# Mutating a nanobody against the copper chaperone PCu(A)C

The target was the copper chaperone PCu(A)C from an unclassified Hyphomicrobium.

Target sequence: MKQLLLAFTTLIAATGFVAAHQFEKSGLLVLHPWTRATPEGATVGAGYLTITNNGKETDRLTGGAFEGADHVEIHEMKMDGDKMTMRQLKDGIEIRPGATVKFNPGSYHLMLMGLKNPIAKGPNIKGSLTFEKAGSVDIDYKVEDIGAMDSSDAGMGEMKMDDSKMMHDHMQ

Starting nanobody, numbered sequentially along the chain: EVQLQASGGGLVQAGGSLRLSCAASRSFDIIYMWGWYRQAPGKQRELVASIQLDGSTLYPDSVKGRFAISRDNAENTVYLQMNSLKPEDTAVYYCNTYGPGLGTFWGQGTQVTVSS

The predicted pose of the binder on its target:
Amino acid sequence: MKQLLLAFTTLIAATGFVAAHQFEKSGLLVLHPWTRATPEGATVGAGYLTITNNGKETDRLTGGAFEGADHVEIHEMKMDGDKMTMRQLKDGIEIRPGATVKFNPGSYHLMLMGLKNPIAKGPNIKGSLTFEKAGSVDIDYKVEDIGAMDSSDAGMGEMKMDDSKMMHDHMQ
Amino acid sequence: EVQLQASGGGLVQAGGSLRLSCAASRSFDIIYMWGWYRQAPGKQRELVASIQLDGSTLYPDSVKGRFAISRDNAENTVYLQMNSLKPEDTAVYYCNTYGPGLGTFWGQGTQVTVSS
Repeated sequence: MKQLLLAFTTLIAATGFVAAHQFEKSGLLVLHPWTRATPEGATVGAGYLTITNNGKETDRLTGGAFEGADHVEIHEMKMDGDKMTMRQLKDGIEIRPGATVKFNPGSYHLMLMGLKNPIAKGPNIKGSLTFEKAGSVDIDYKVEDIGAMDSSDAGMGEMKMDDSKMMHDHMQ
Repeated sequence: EVQLQASGGGLVQAGGSLRLSCAASRSFDIIYMWGWYRQAPGKQRELVASIQLDGSTLYPDSVKGRFAISRDNAENTVYLQMNSLKPEDTAVYYCNTYGPGLGTFWGQGTQVTVSS
């Protein structure tokens, strides 16, 4: 009896959908983690993202990790009169069911402490978020240009600023 | 918005000195990093000095020992003392601030010209 070995190569056709840059665990949805390239010599960076709690229980972001950093802190920027101030949120951020917390320049950010090397454009950088109830959630960070104020994954490319554009404007 | 104004450029003979200054329009609790950069015609912009919150400084070999960065937090100002100037130091000099939670802000440049 001859066995006909039909090798079915299953070609997974690309259906034209772009996979979302998102991560999920225990009802927590993490959207569009990003960082920016840092100036030469910088030993700290910033991480930004959006967290939505689609679960039924309150959870708390308490920390995380970023590949190439010593540790991650949760910080808040705010105006106090004419002064921009920054403080660490040592107790993290509470996220109630149905709530969304957004990390942006000038508000909440993940402080990426003790960078072994400056952050440079290239492949996404691995990290994690630590939640009090959900535990660790593995993520990756898209690296945006040094002047970025938002992620290109969020469709904000036309408002994006970089050093070469700022330098051209200043040289006129 | 943060605005930076660099000043103190000019024409100087080789071996001379200049002091650049850059002031921020807004007070910050913490400016994590100040930087001085330069760009000569047809060249890429390059770092010439930086100073971080902990007081640590960084200089490329091309200027180490000749340039000194300092800051005055009360005046929201950074300085670049440039000594033993050479014709190859001729460039437009720019200052910036970096705060990881805010991003990077650049000043207008000031021309430094070192004649033979």

All structures and outcomes here were predicted by computation rather than measured.

## Design 1: R26Q, L58Q and Y98A

Per the model, R26Q, L58Q and Y98A together probably impaired recognition of the target, so the starting nanobody remained the baseline. Binder Y98, in CDR3, had rested against target P39 and A42 and hydrogen-bonded to the V44 backbone. Binder L58 had leaned on target E40, while binder R26 was peripheral. The mutant could not be placed reliably, and losing the large ring was a plausible cause.

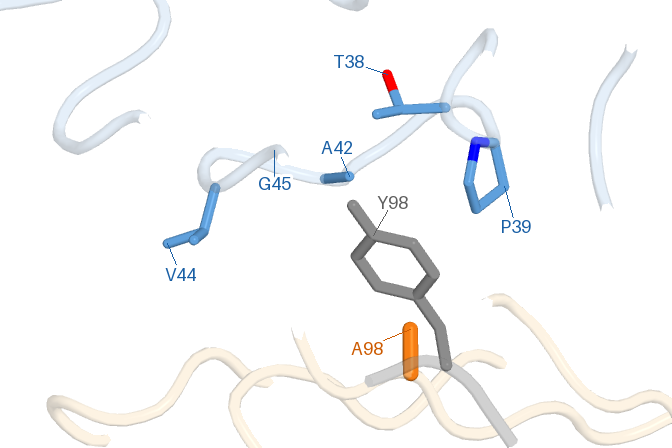
Y98A near target P39, A42 and V44, with the old side chain gray, the new one orange and target residues blue. These views use one predicted model apiece and draw its polar contacts as dashes; the description keeps to bonds found in a majority of the models.

## Design 2: I30T

Versus the baseline, I30T was predicted to bind about equally well and was not kept. The CDR1 isoleucine had only grazed target M86, whereas threonine nestled against target M77, T85 and M86. Extra contact brought no clear benefit, perhaps because a partly polar side chain gains little among methionines.

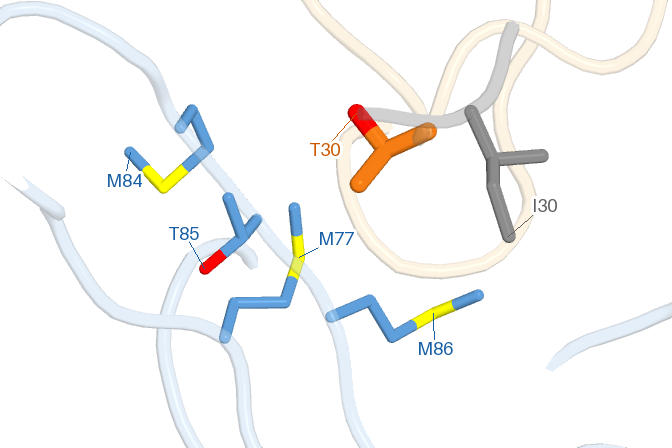
I30T beside target M77, M84, T85 and M86.

## Design 3: G101Q

Our calculations indicated that G101Q was roughly neutral toward complex formation, and the baseline stood. The CDR3 glycine's backbone hydrogen bond with target G106 gave way to glutamine packing against target M77, M86 and H109, and binder L102 reached target M84. The gains and the loss may have cancelled.

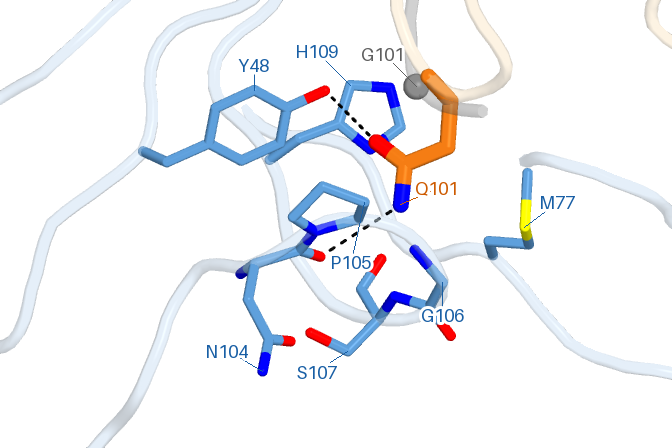
G101Q among target Y48, M77, G106 and H109.

## Design 4: R26S, Y32F and Y98F

With R26S, Y32F and Y98F included, the binder was expected to track the baseline closely, and none was adopted. Binder S26 made no lasting contact. F32 gave up the hydrogen bond to target T43 but added target M86 and M111 to its packing against V44. Binder F98 lost the bond to the target V44 backbone and lay against T38, P39 and V44. This suggested that the rings mattered more than their hydroxyls.

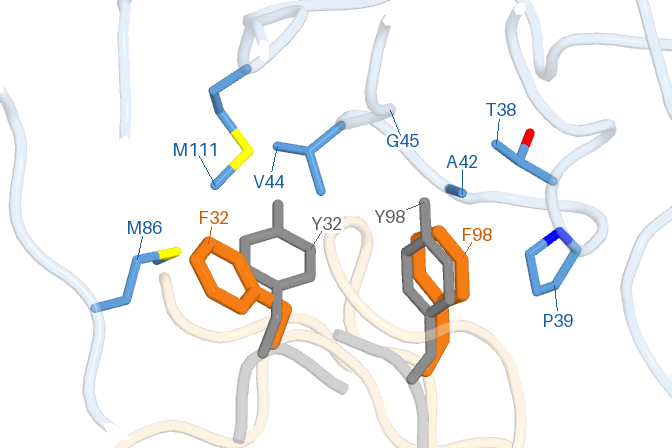
Y98F and Y32F with target T38, P39, V44, M86 and M111.

## Design 5: D29Y, I30S and M33G

The predicted effect of D29Y, I30S and M33G on binding was a large reduction from the baseline. Binder D29 had formed a salt bridge with target K83 and a backbone hydrogen bond with M84. Binder M33 had covered target G41 and A42, and binder I30 had brushed target M86. No dependable pose emerged, possibly because CDR1 lost a charge and two hydrophobic side chains at once.

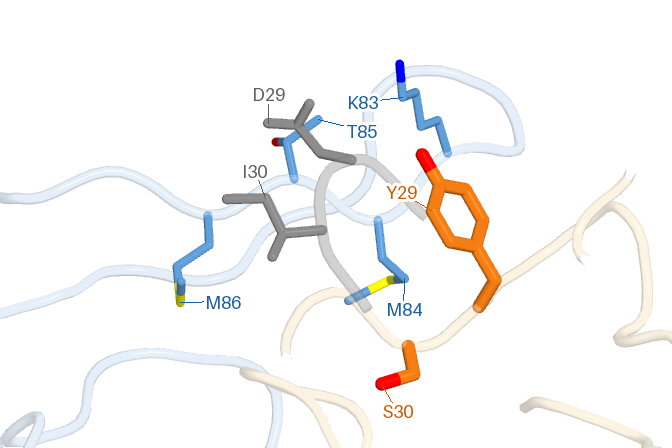
D29Y and I30S laid onto the earlier design's pose, near target K83, M84, T85 and M86.

## Design 6: Y98K

The computed interface for Y98K was likely far worse than the baseline's, and its geometry was uncertain. This single mutation isolated binder position 98. A flexible, charged lysine presumably could not replace the flat ring that had covered the nonpolar target residues P39 and A42.

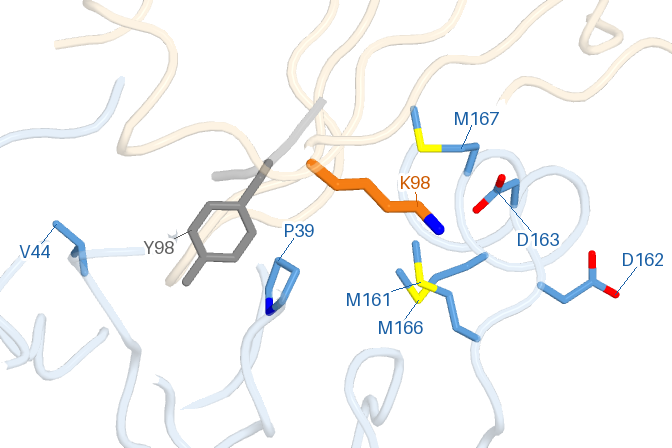
Y98K with target P39, V44, D162, D163 and M166.

## Design 7: Y98S

According to the model, Y98S probably impaired recognition severely, leaving no credible binding pose. Serine has a hydroxyl but is much too short to fill tyrosine's place beside target P39, A42 and V44. Alongside the tolerated phenylalanine, this pointed to aromatic bulk as the useful feature.

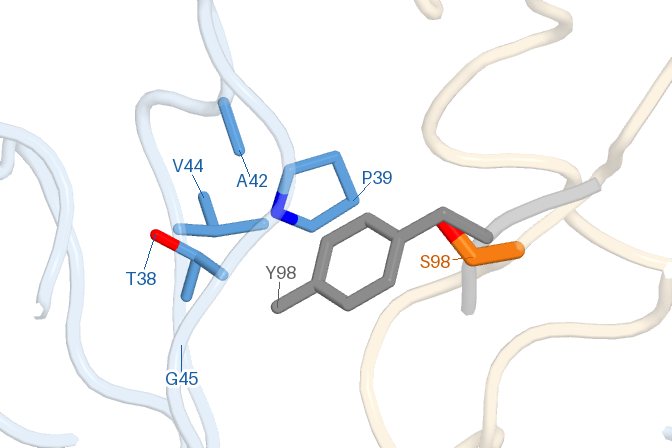
Y98S laid onto the earlier design's pose, beside target P39, A42 and V44.

## Design 8: M33S, Q52E and T104N

Compared with the baseline, the design carrying M33S, Q52E and T104N was predicted to bind far worse. Binder M33 had packed against target G41 and A42, binder Q52 had hydrogen-bonded to the target G41 backbone, and binder T104 had skimmed target P39 and I146. Lost methionine packing may have hurt, but the pose was unreliable and no mutation could be singled out.

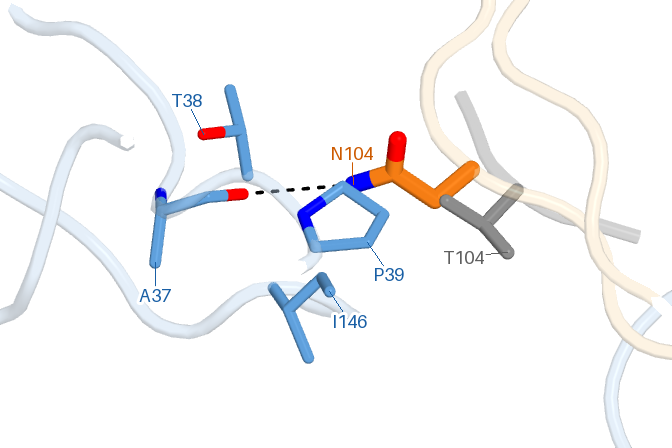
T104N near target A37, T38, P39 and I146.

## Design 9: Y32D, L58V and T104K

Our calculations indicated that Y32D, L58V and T104K strongly disfavored complex formation, with no trustworthy arrangement of the two proteins. Aspartate replaced a tyrosine that had engaged target T43 and V44, valine shortened the side chain beside target E40, and lysine added charge at a position near target P39 and I146. Charges facing nonpolar surfaces may have been costly, since burial strips away their water.

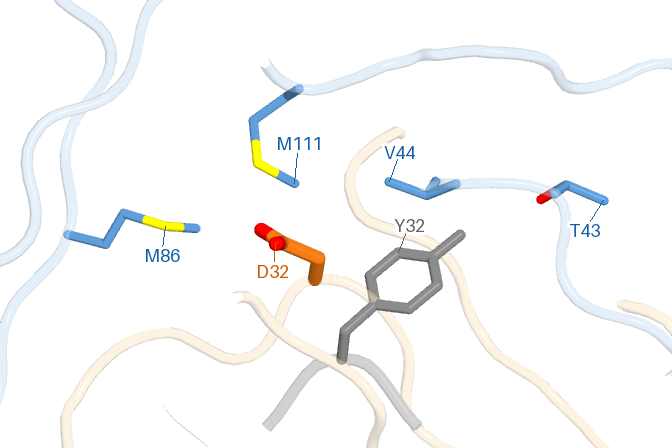
Y32D with target T43, V44, M86 and M111.

## Design 10: M33L, Q52E and G99S

With M33L, Q52E and G99S in place, the binder was expected to outbind the baseline, and it became the new one. L33 retained contact with target G41 and A42 and added P39. Binder E52 exchanged glutamine's bond to target G41 for hydrogen bonds to the backbone and side chain of T43, a natural fit for a carboxylate. Binder S99 had no persistent contact, while binder L102 gained target M84.

Q52E had also appeared in design 8, which showed why a poor combination need not condemn each of its members.

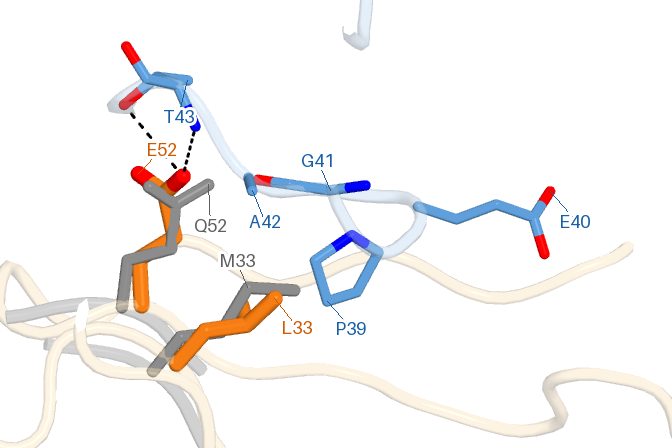
M33L and Q52E along target P39, E40, G41, A42 and T43.

## Design 11: D29H, Y32V and E52I

Judged against the new baseline, the modelled effect of D29H, Y32V and E52I was a large reduction in binding. Binder H29 kept target K83 but lost T85. Binder V32 scarcely reached target V44, where tyrosine had spanned V44, M86 and M111. Isoleucine could not reproduce glutamate's hydrogen bonds to target T43. The pose shifted, and binder S27 lost its backbone bond with target M84, consistent with several supports weakening together.

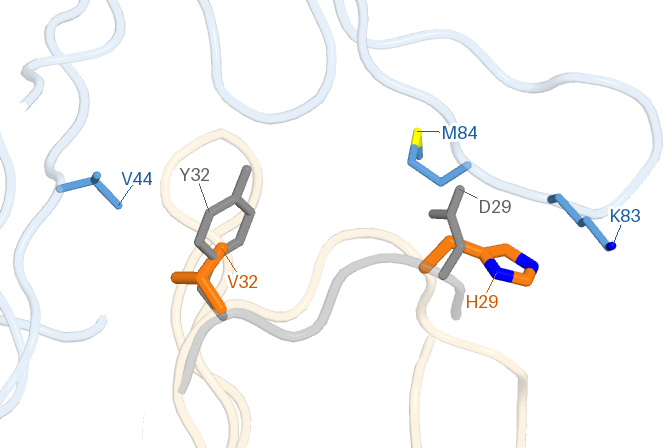
D29H and Y32V near target V44, K83 and M84, with the old binder laid onto the new pose.

## Design 12: F28S, D29N and T104V

The predicted interface for F28S, D29N and T104V was likely better than the baseline's, and all three were carried forward. Binder V104 settled against target P39 and I146, which threonine had only skimmed. Swapping a hydroxyl for a methyl plausibly suited that nonpolar patch, although this was not tested alone.

In CDR1, binder S28 and N29 touched the target's K83 to M86 strand more lightly than their predecessors, and binder S27 lost its backbone bond with target M84. Those contacts did not explain the gain.

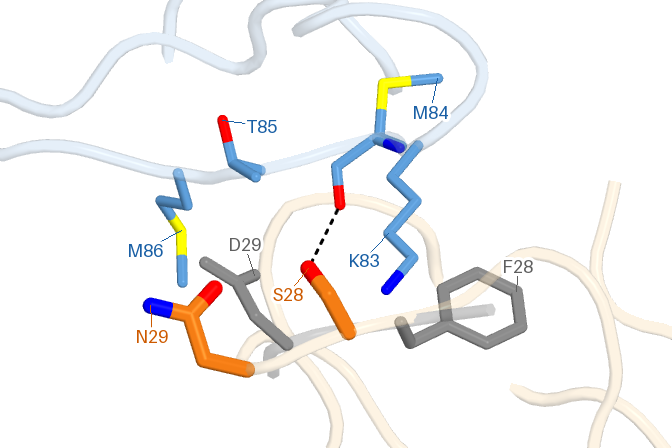
D29N and F28S beside target K83, M84, T85 and M86.

## Design 13: L33H, S50A and P100R

Per the model, L33H, S50A and P100R probably caused a severe loss of recognition, with no convincing pose. Binder P100 had fitted against target V44, G45, A46 and M111 while its backbone hydrogen-bonded to target R36 and Y48. Arginine may have disrupted both that fit and the loop's shape. Histidine also replaced the leucine on target P39, G41 and A42, whereas binder S50 had made little contact.

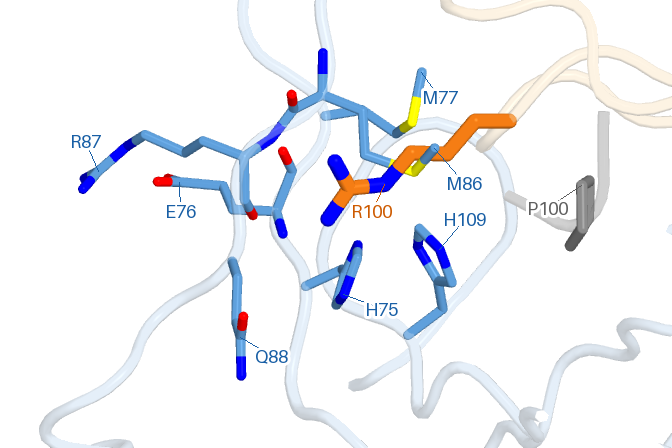
P100R laid onto the earlier design's pose, near target H75, M77, M86 and H109.

## Design 14: L53K

Versus the baseline, L53K was predicted to bind better and was kept. Neither leucine nor lysine at this CDR2 position touched the target consistently. Elsewhere, the backbone of binder S28 gained a hydrogen bond with target M84, and that of binder G101 gained one to target Y48. The benefit may have been indirect, and the contacts did not reveal how lysine produced it.

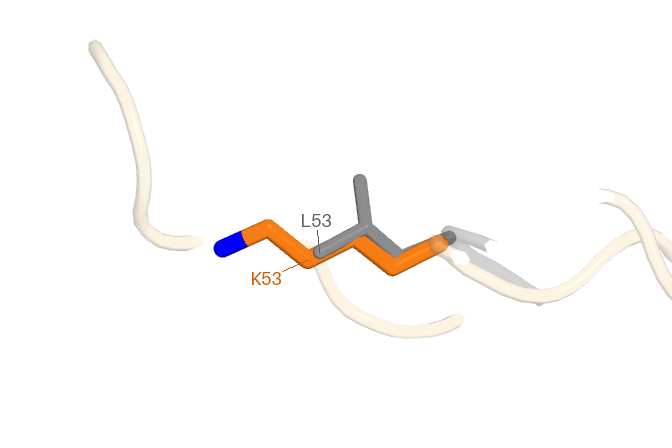
L53K, with no target residue close enough to be drawn.

## Design 15: S50F

Our calculations indicated that S50F disfavored complex formation relative to the updated baseline. Serine had sat lightly by target E40 and G41. Phenylalanine pressed against G41, but binder L33 lost its own contact there and binder L47 lost target E40. The ring probably crowded neighbors that already fitted this loop.

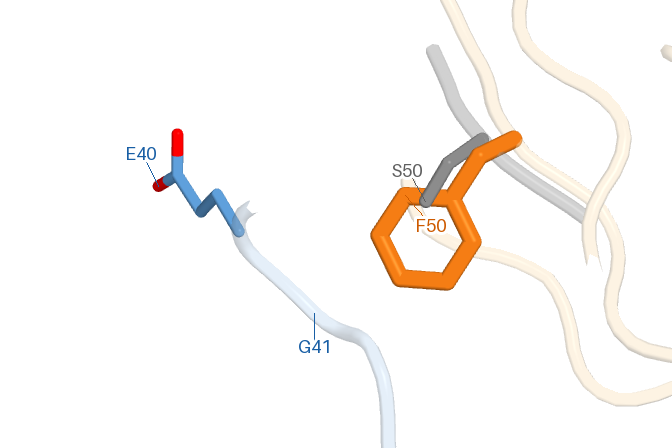
S50F next to target E40 and G41.

## Design 16: L33A, Y98E and G101L

Carrying L33A, Y98E and G101L, the binder was expected to fall far short of the baseline and could not be positioned with confidence. Binder L33 and Y98 had both covered target P39 and A42, a role for which small alanine and charged glutamate seemed ill suited. Leucine may also have disturbed the glycine's backbone bonds to target Y48 and G106, though glutamine had been tolerated there.

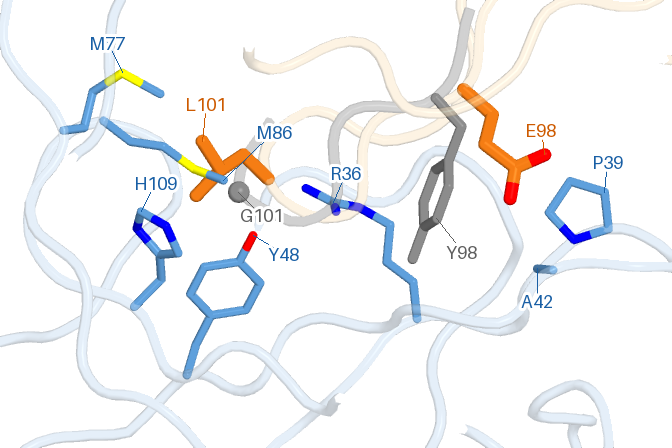
G101L and Y98E with target P39, A42, Y48, M77 and H109.

## Design 17: Y98R

The computed effect of Y98R on binding was a steep reduction from the baseline, again without a settled pose. Tyrosine had lain against target P39, A42 and V44. Arginine is large and has a flat tip, but its charge and flexibility apparently suited this surface as poorly as lysine's had.

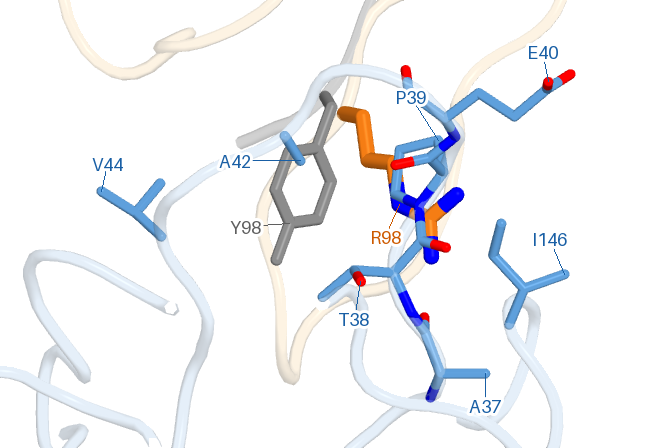
Y98R laid onto the earlier design's pose, near target P39, E40, A42 and V44.

## Design 18: I30V, L33I and S50D

The modelled interface for I30V, L33I and S50D was likely worse than the baseline's, and the mutations were dropped. Binder V30 kept target M77, M84 and T85 but lost M86. Binder I33 held target A42 without reaching P39 or G41, binder D50 only grazed target E40, and binder Y98 traded target A42 for T38. Reduced packing, or an acid placed near target E40, could have accounted for the decline.

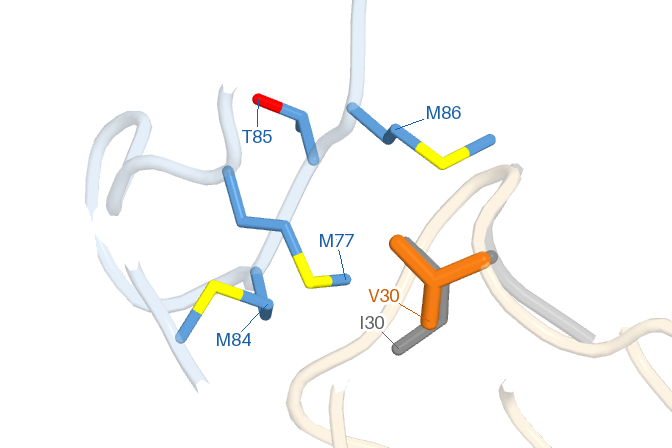
I30V beside target M77, M84, T85 and M86.

## The resulting nanobody

Design 14 was the overall best, carrying F28S, D29N, M33L, Q52E, L53K, G99S and T104V. Its interface was modelled with confidence, and it was predicted to bind far better than the starting nanobody.

Final sequence: EVQLQASGGGLVQAGGSLRLSCAASRSSNIIYLWGWYRQAPGKQRELVASIEKDGSTLYPDSVKGRFAISRDNAENTVYLQMNSLKPEDTAVYYCNTYSPGLGVFWGQGTQVTVSS

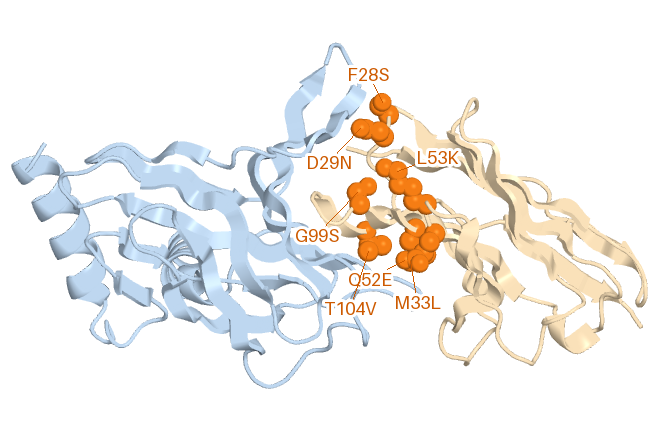
The whole final complex, with the target pale blue, the binder pale orange and side chains that differ from the start as orange spheres.

## What this target wanted from a binder

The predictions favored nonpolar cover for target P39, A42 and V44. The clearest preference was an aromatic ring at binder position 98. Binder L33 and V104 extended that cover, and binder E52 supplied hydrogen bonds to target T43, although each arrived alongside other mutations.

The target's methionines were met by hydrophobic binder residues I30, Y32, P100 and L102, with threonine tolerated at 30 and phenylalanine at 32. Backbone hydrogen bonds tied CDR1 to target M84, and binder P100 and G101 to target R36, Y48 and G106. Away from direct contact, lysine was favored over leucine at binder position 53.

The predictions argued most directly against small or charged residues at binder position 98 and a bulky ring at 50. Combined mutations also suggested avoiding smaller or more polar side chains at 32 and 33, and leaving the proline at 100 in place.